A minibinder against ribosomal RNA large subunit methyltransferase H

The binder covered a patch of helices and loops on ribosomal RNA large subunit methyltransferase H from Lentisphaerota, where leucines and aromatic rings lay among charged and polar side chains. All structures and binding effects described here were predicted by computation, not measured in a laboratory.

Target sequence: MLIKVLVVGRLKDRAIQARCDEFAKWLGPYAKLEVQELPDSNVAKEGQAILKALERDRGAALVALSEEGKEFTSVKFAEVLGKFDRKVVFVIGGPYGLAPEIRAKADLLWSLSRLTFTHELARLLLFEQLFRAVNILHGGSYHNP

Starting binder, 72 residues: SERERQQALYLELVFDFLDARAEAYKAALASGSGDPGAVRPLTREKMEEVVARYRELGVPPDVLEILDEIFS

The two are predicted to dock like this:
């Protein structure tokens, strides 16, 4: 499984980075993970940078993280993830969200929860939810220990 | 600011949920146990301790419910 995480901004919190690293390590046996960080700016410039980065990944499925997206149970998200038959790119915007054209291009608009999270915390939750999903798909004990 | 304090508290809460799950998972791997039922009650107990702690710290019940649902 080929997964790319395309995110606006850098992780500054070392404790968040350490936990993201651990989930990425656990994800490694199941998926090849690429992370690309883009400079934060205004929403319009961020949208253009995302569109340019996506040119490298033509034909990949695009999952945009947005509060207005669809919520899933962990089991249902695992089913959705497992049905992708191509590379999947997850995109997280900066503090002011994603440009409308990015949301419109997404094959799936996904909400992690009804709660509003910082973009750094959203990245951590994404990494945990990705590992949880592949763990479910492979009959692991993380979700149901 | 109040917003910054709330975000810091939610970050700590998320860490405690994730760490409880991660520790249970690592313990299950180390033990070689094939019985998910034996590990699952322990994980639930740890999650309930996190909920109780952050309720005492003043996190609203609806926030605790949402986060518990995500990480359970």
């Amino acid at each position: 499984m080929l997964i790319k995480v395309l995110v606006v901004g850098r992780l500054k919190d070392r404790a968040i980075q350490a936990r993201c690293d651990e989930f990425a390590k656990w994800l490694g046996p199941y998926a090849k993970l690429e992370v690309q960080e883009l400079p934060d700016s205004n929403v319009a410039k961020e949208g253009q940078a995302i569109l340019k980065a996506l040119e490298r990944d033509r034909g990949a499925a695009l999952v945009a993280l947005s509060e207005e997206g669809k919520e899933f149970t962990s089991v249902k998200f695992a089913e959705v993830l497992g049905k992708f038959d191509r590379k999947v790119v997850f995109v997280i915007g900066g503090p002011y969200g994603l440009a409308p054209e990015i949301r419109a291009k997404a094959d799936l608009l996904w909400s992690l929860s009804r709660l509003t999270f910082t973009h750094e915390l959203a990245r951590l939750l994404l990494f945990e939810q990705l590992f949880r999903a592949v763990n479910i798909l492979h009959g692991g004990s993380y979700h149901n220990p | 600011s109040e917003r910054e304090r709330q975000q810091a508290l939610y970050l700590e809460l998320v860490f405690d949920f994730l760490d409880a799950r991660a520790e249970a998972y690592k313990a299950a791997l180390a033990s070689g146990s094939g019985d998910p039922g034996a590990v699952r009650p322990l994980t639930r107990e740890k999650m309930e301790e996190v909920v109780a702690r952050y309720r005492e710290l003043g996190v609203p019940p609806d926030v605790l419910e949402i986060l518990d649902e995500i990480f359970s």

The binder's first helix ran across the target's helices, its second approached the target's C-terminal loop, and its third lay against the loop around target Leu115. Residues below belong to the binder unless assigned to the target. Each variant was made from, and compared with, the current lead, initially the starting design.

Asp19Leu+Tyr25Arg replaced an aspartate salt-bridged to target Arg19 and a tyrosine resting against target Trp26, Phe131, Ser141 and Tyr142. The variant ranked far worse. The model could not place it reliably, perhaps because an ion pair and aromatic packing were removed together.

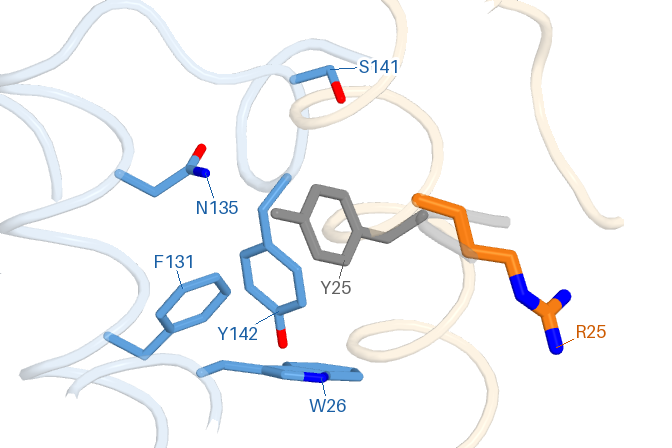
Tyr25Arg overlaid on the earlier pose, with the old side chain gray, the new one orange, and target residues including Trp26, Phe131 and Tyr142 blue. These views use one predicted model apiece and draw its polar contacts as dashes; the description keeps to bonds found in a majority of the models.

Asp19Glu+Ala22Gly+Tyr25Lys changed the same two positions and an alanine touching target Trp26. Predicted affinity fell sharply. No dependable pose emerged although position 19 stayed acidic. Lysine may have substituted poorly for the ring, and glycine may have loosened the helix.

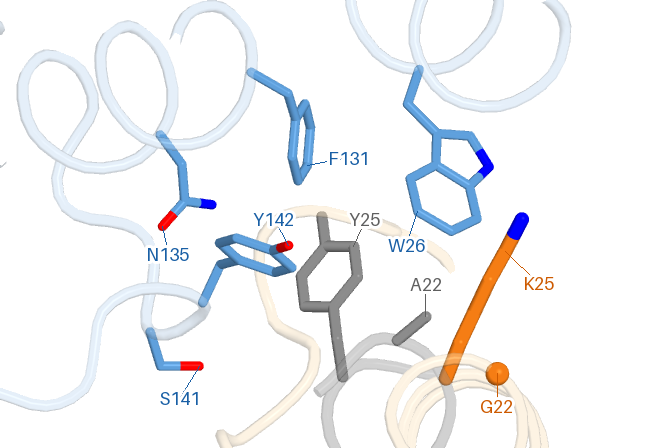
Tyr25Lys and Ala22Gly with target Trp26, Phe131 and Tyr142.

Tyr25Arg+Pro36Asp+Ile70Ala replaced the tyrosine, a proline grazing target Asn144 and an isoleucine against target Ser113. By the model, it was far less likely to bind. Its placement was again uncertain. These three variants all put a positive charge at position 25, suggesting, without isolating the effect, that the target's aromatic cluster preferred a ring.

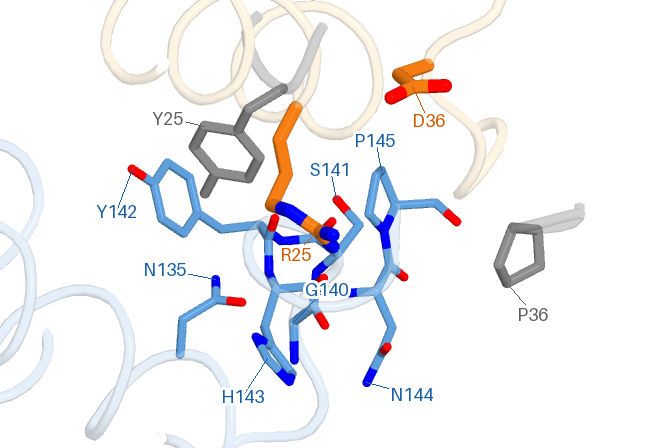
Tyr25Arg and Pro36Asp overlaid on the earlier pose, with target Ser141, Tyr142 and Asn144.

Pro36Met+Phe71Glu altered that proline and a phenylalanine that lay against target Leu125 and Glu128, its backbone hydrogen-bonded to target Arg132. The variant ranked worse. In a shifted pose, Met36 reached target Ser141 and Tyr142, and Glu71 formed a salt bridge with target Arg132. The ion pair may not have repaid the loss of nonpolar packing.

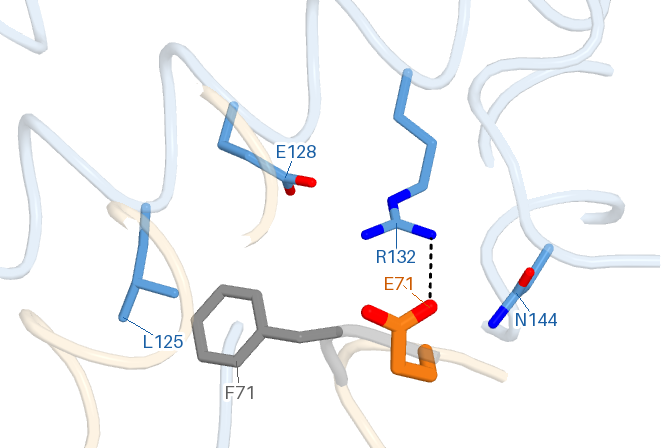
Phe71Glu with target Leu125, Glu128 and Arg132.

In Leu11Trp+Val14Lys+Phe71Asp, the phenylalanine changed along with a leucine touching target Ile16 and a valine touching target Leu121. Predicted affinity fell steeply. The binder shifted, with Trp11 against the loop around target Thr116, Lys14 on target Leu125 and Asp71 scarcely engaged. Phe15 left target Ala15, Ile16 and Arg19. Added bulk and charge on a largely nonpolar face probably disturbed the fit.

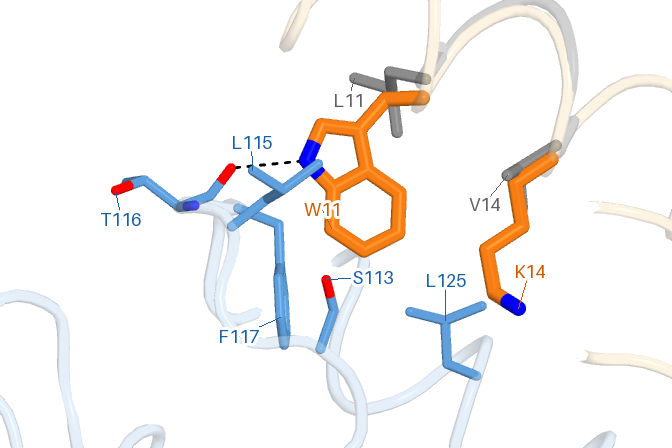
Leu11Trp and Val14Lys with target Leu115, Phe117 and Leu125, the old binder overlaid on the new pose.

Phe15Arg+Arg40Lys replaced a ring nestled among target Ala15, Ile16, Arg19 and Leu124, and an arginine against target Asn144. The model judged binding less likely. Arg15 paired with target Asp13 but kept only target Ile16 of its former partners, while Lys40 made no lasting contact. Again, a new salt bridge apparently failed to offset lost packing.

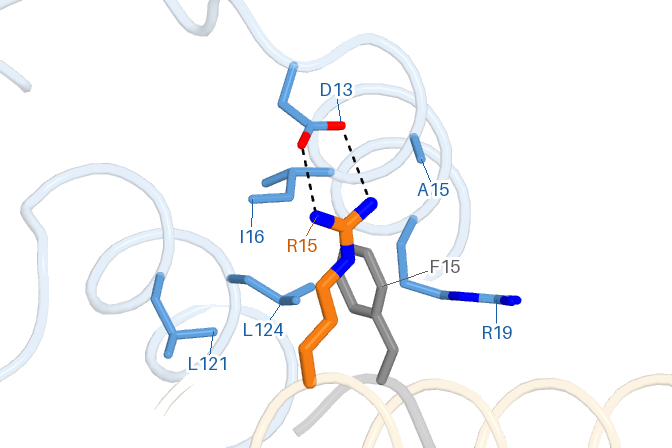
Phe15Arg with target Asp13, Ile16 and Leu124.

Val63Ile+Ile70Leu+Phe71Leu changed the third helix, where Val63 touched target Leu115, Ile70 target Ser113, and Phe71 target Leu125, Glu128 and Arg132. This variant ranked better and became the current lead. Ile63 stayed on target Leu115, and Leu71 retained target Glu128 and Arg132. Leu70 now covered target Leu125 and hydrogen-bonded through its backbone to target Gln129, while Leu11 moved from target Ile16 to target Thr118 and Leu121. Reshaping the side chains while keeping them nonpolar may have seated both helices better.

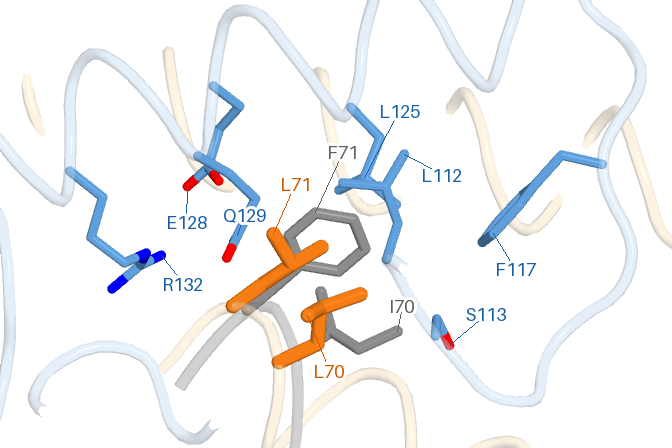
Ile70Leu and Phe71Leu with target Leu125, Gln129 and Arg132.

Tyr10Gln+Leu11Lys replaced that repositioned leucine and a tyrosine lying against target Leu115 and Thr116, hydrogen-bonded to the latter's backbone. Predicted affinity fell. Gln10 kept the hydrogen bond and touched target Phe117, but Lys11 turned to target Ile16 and paired with target Asp13. Val14 and Phe15 each lost nonpolar contact, suggesting a less snug first helix.

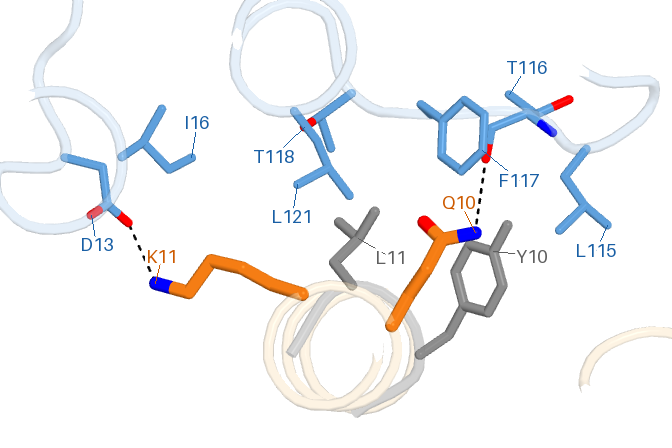
Leu11Lys and Tyr10Gln with target Asp13, Ile16 and Thr116.

Tyr10Phe+Leu11Asn+Lys26Pro changed the same pair and a lysine that lay on target Trp26 and salt-bridged target Glu22. It ranked far worse. Phe10 touched target Leu115 and Phe117, and Asn11 bonded to the backbone of target Thr116 and Thr118. Pro26 gave up the salt bridge, however, and Glu23 lost its own with target Arg19. Proline, lacking an amide hydrogen, may also have strained the helix.

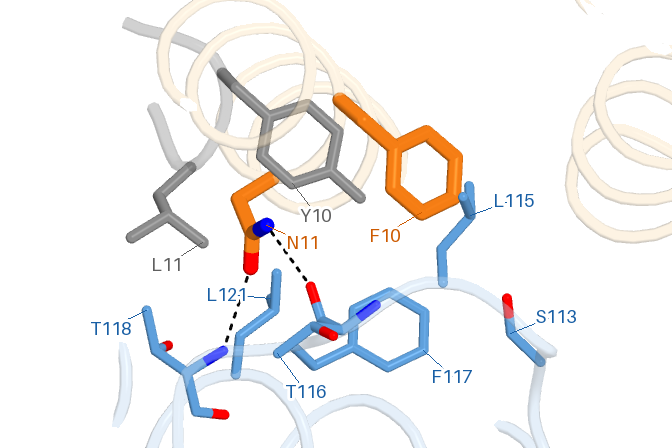
Leu11Asn and Tyr10Phe with target Thr116, Phe117 and Thr118.

Phe15His+Leu18Phe+Asp19Glu altered the middle of the first helix, where Phe15 contacted target Ala15, Ile16, Leu121 and Leu124, Leu18 met target Leu124 and Glu128, and Asp19 paired with target Arg19. Binding became far less likely, by the model. Glu19 kept the salt bridge and Phe18 reached more of the target, but His15 only brushed target Ala15. The more polar histidine plausibly suited this hydrophobic patch poorly, though its effect was not isolated.

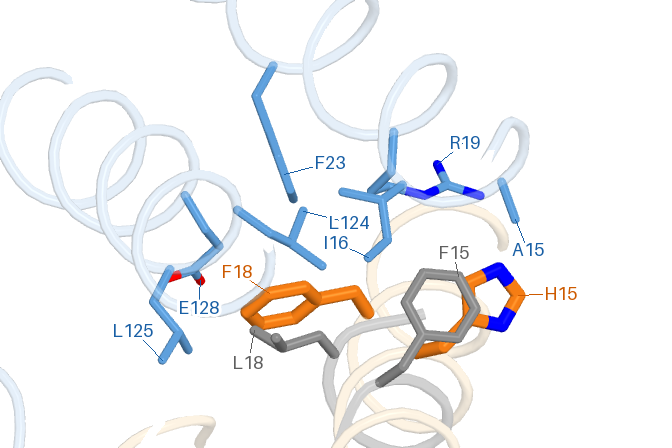
Leu18Phe and Phe15His with target Ala15, Phe23 and Leu124.

Ala22Tyr+Pro36Ile+Leu70Ala replaced an alanine tucked against target Arg19, Phe23 and Trp26, a proline skimming target Ser141, and the leucine on target Leu125. There was a large fall in predicted affinity. The pose shifted, with Tyr22 hydrogen-bonding to target Glu22, Ile36 resting on target Ser141, and Ala70 keeping only its backbone bond to target Gln129. Crowding at position 22 and lost bulk at 70 could both have contributed.

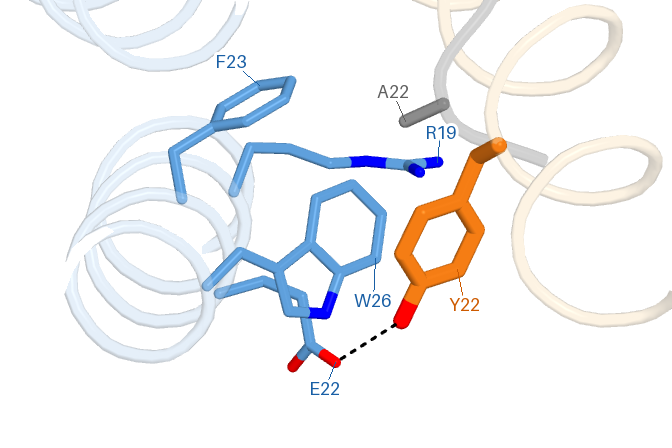
Ala22Tyr with target Arg19, Glu22, Phe23 and Trp26.

Phe15Leu+Val39Glu exchanged the ring in the hydrophobic patch and a valine against target Ser141. The variant ranked worse. Leu15 kept most of the ring's partners but lost target Leu121, and Glu39 found no stable partner. Leucine may have filled the patch less fully, although the glutamate could also have been responsible.

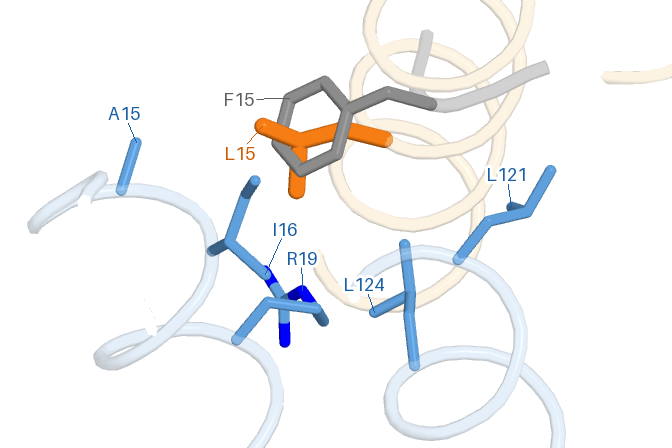
Phe15Leu with target Ile16, Leu121 and Leu124.

Arg21Tyr+Val39Leu replaced the same valine and an arginine that lay against target Tyr142 and hydrogen-bonded to its backbone, close to the like charge of target Arg132. The model rated it far less likely to bind. There was no trustworthy pose to explain why, but the arginine's hold on the loop may have outweighed any repulsion.

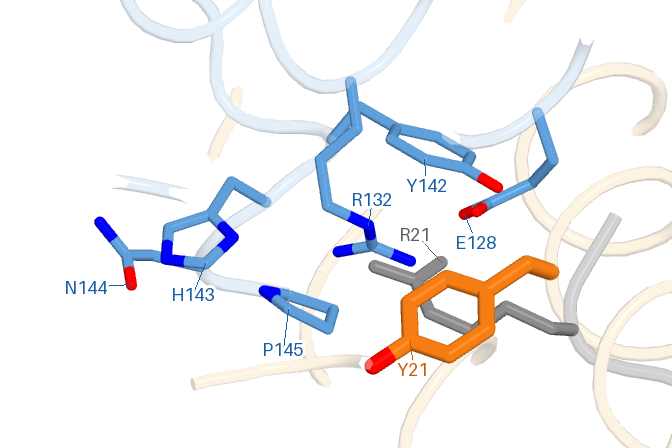
Arg21Tyr with target Glu128, Arg132 and Tyr142.

Leu11Ala+Arg44Leu changed the leucine on target Thr118 and Leu121 and an arginine just reaching target Asn144 and Pro145. Predicted affinity was essentially unchanged, and the current lead was retained. Both new residues made only glancing contact, suggesting that a large side chain at position 11 was dispensable.

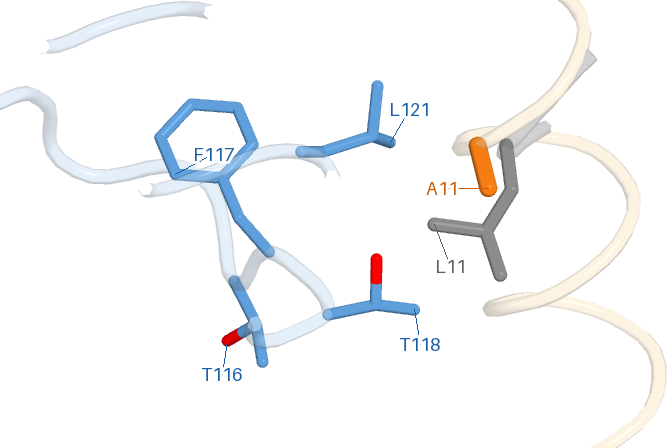
Leu11Ala with target Thr118 and Leu121.

Tyr10Gln+Pro41Ala replaced the tyrosine on target Leu115 and Thr116 and a second-helix proline with no persistent target contact. Predicted affinity rose, and the variant became the current lead. Gln10 only grazed the loop and Ala41 remained unengaged, but Leu18 gained target Phe23 and Arg44 hydrogen-bonded to target Asn144. Contacts at the replaced positions did not explain the gain, though alanine may have steadied its helix. Glutamine's presence here also cast suspicion on the lysine in Tyr10Gln+Leu11Lys.

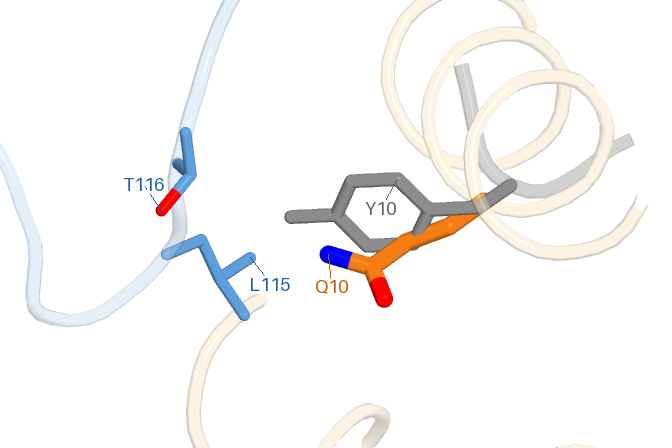
Tyr10Gln with target Leu115 and Thr116.

Phe17Leu+Val39Thr+Leu70Arg changed a phenylalanine without a regular target partner, the valine on target Ser141, and the leucine whose backbone bonded to target Gln129. It ranked about the same and was not carried forward. Leu17 and Thr39 made little or no contact, while Arg70 hydrogen-bonded to target Ser74, Gln129 and the backbone of target Phe72. Position 70 apparently lay near enough to polar groups to accommodate a long, charged side chain.

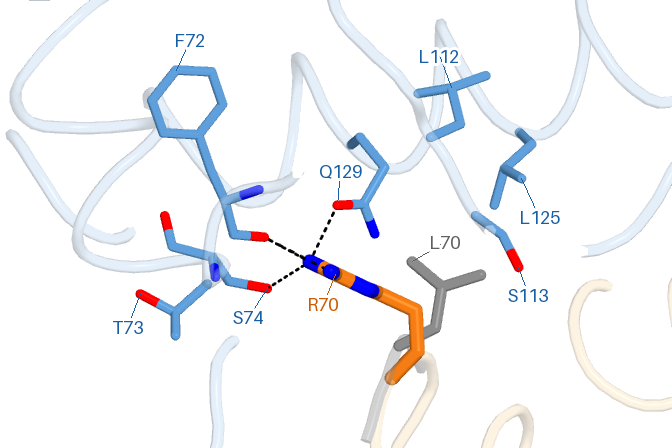
Leu70Arg with target Phe72, Ser74 and Gln129.

Ile66Leu+Leu70Ala replaced that leucine and an isoleucine lying against target Arg114 and Leu115. By the model, the variant was less likely to bind. Leu66 kept the same partners, but Ala70 hardly reached target Gln129, and Leu71 lost target Glu128. Alanine may have been too small to support the helix end, consistent with the other variants containing Ala70.

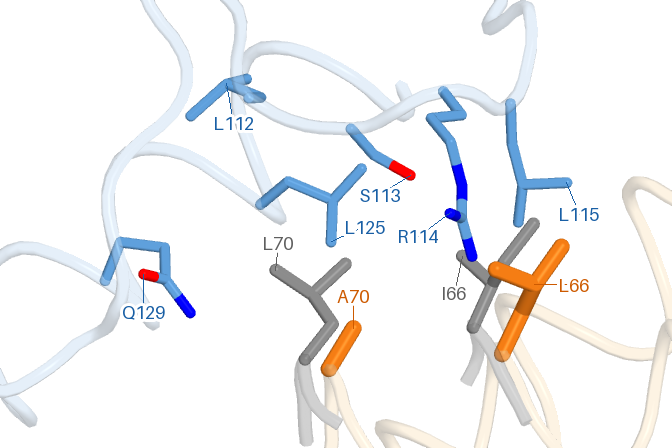
Leu70Ala and Ile66Leu with target Arg114, Leu115 and Gln129.

Leu18Phe+Lys26Asn exchanged a leucine set among target Phe23, Leu124, Leu125 and Glu128, and the lysine spanning target Glu22 and Trp26. It ranked worse. Phe18 lost target Phe23, Asn26 offered target Glu22 a hydrogen bond in place of a salt bridge, and Glu23 parted from target Arg19. Lost ion pairs, an awkwardly fitting ring, or both could have accounted for the decline.

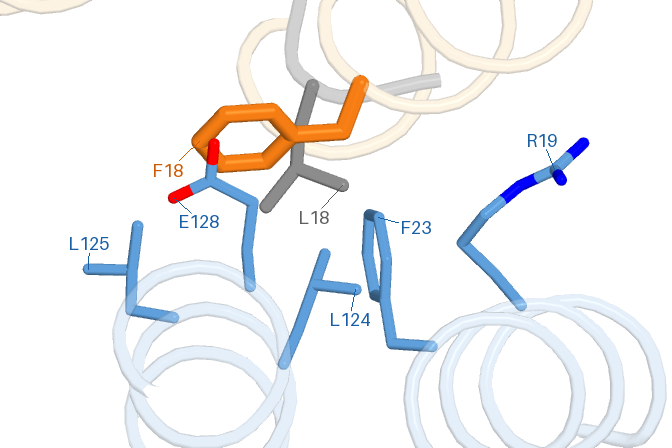
Leu18Phe with target Phe23, Leu124, Leu125 and Glu128.

The best design overall carried Tyr10Gln+Pro41Ala+Val63Ile+Ile70Leu+Phe71Leu. It ranked far better than the starting design, and its interface was predicted with confidence.

Final sequence: SERERQQALQLELVFDFLDARAEAYKAALASGSGDPGAVRALTREKMEEVVARYRELGVPPDILEILDELLS

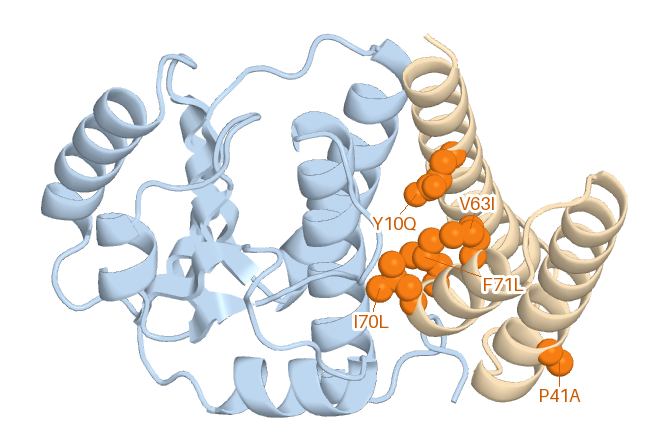
The whole final complex, with the target pale blue, the binder pale orange, and side chains that differ from the start as orange spheres.

Because replacements always came in groups, the preferences at single positions remained inferences. The predictions favored a nonpolar stripe of Val14, Phe15 and Leu18 over the surface around target Leu121 and Leu124, a small alanine at position 22, and Tyr25 against the target's aromatic cluster. Around that core they favored keeping Asp19 and Glu23 paired with target Arg19, Lys26 with target Glu22, and Arg21 on target Tyr142. On the third helix, they favored aliphatic side chains at 63, 66, 70 and 71, although arginine was tolerated at 70, as was alanine at 11 on the first. They argued against charges at 11, 14, 15, 25 and 71, even where a salt bridge formed, and against rings at 18, 21 and 22, proline at 26 and alanine at 70.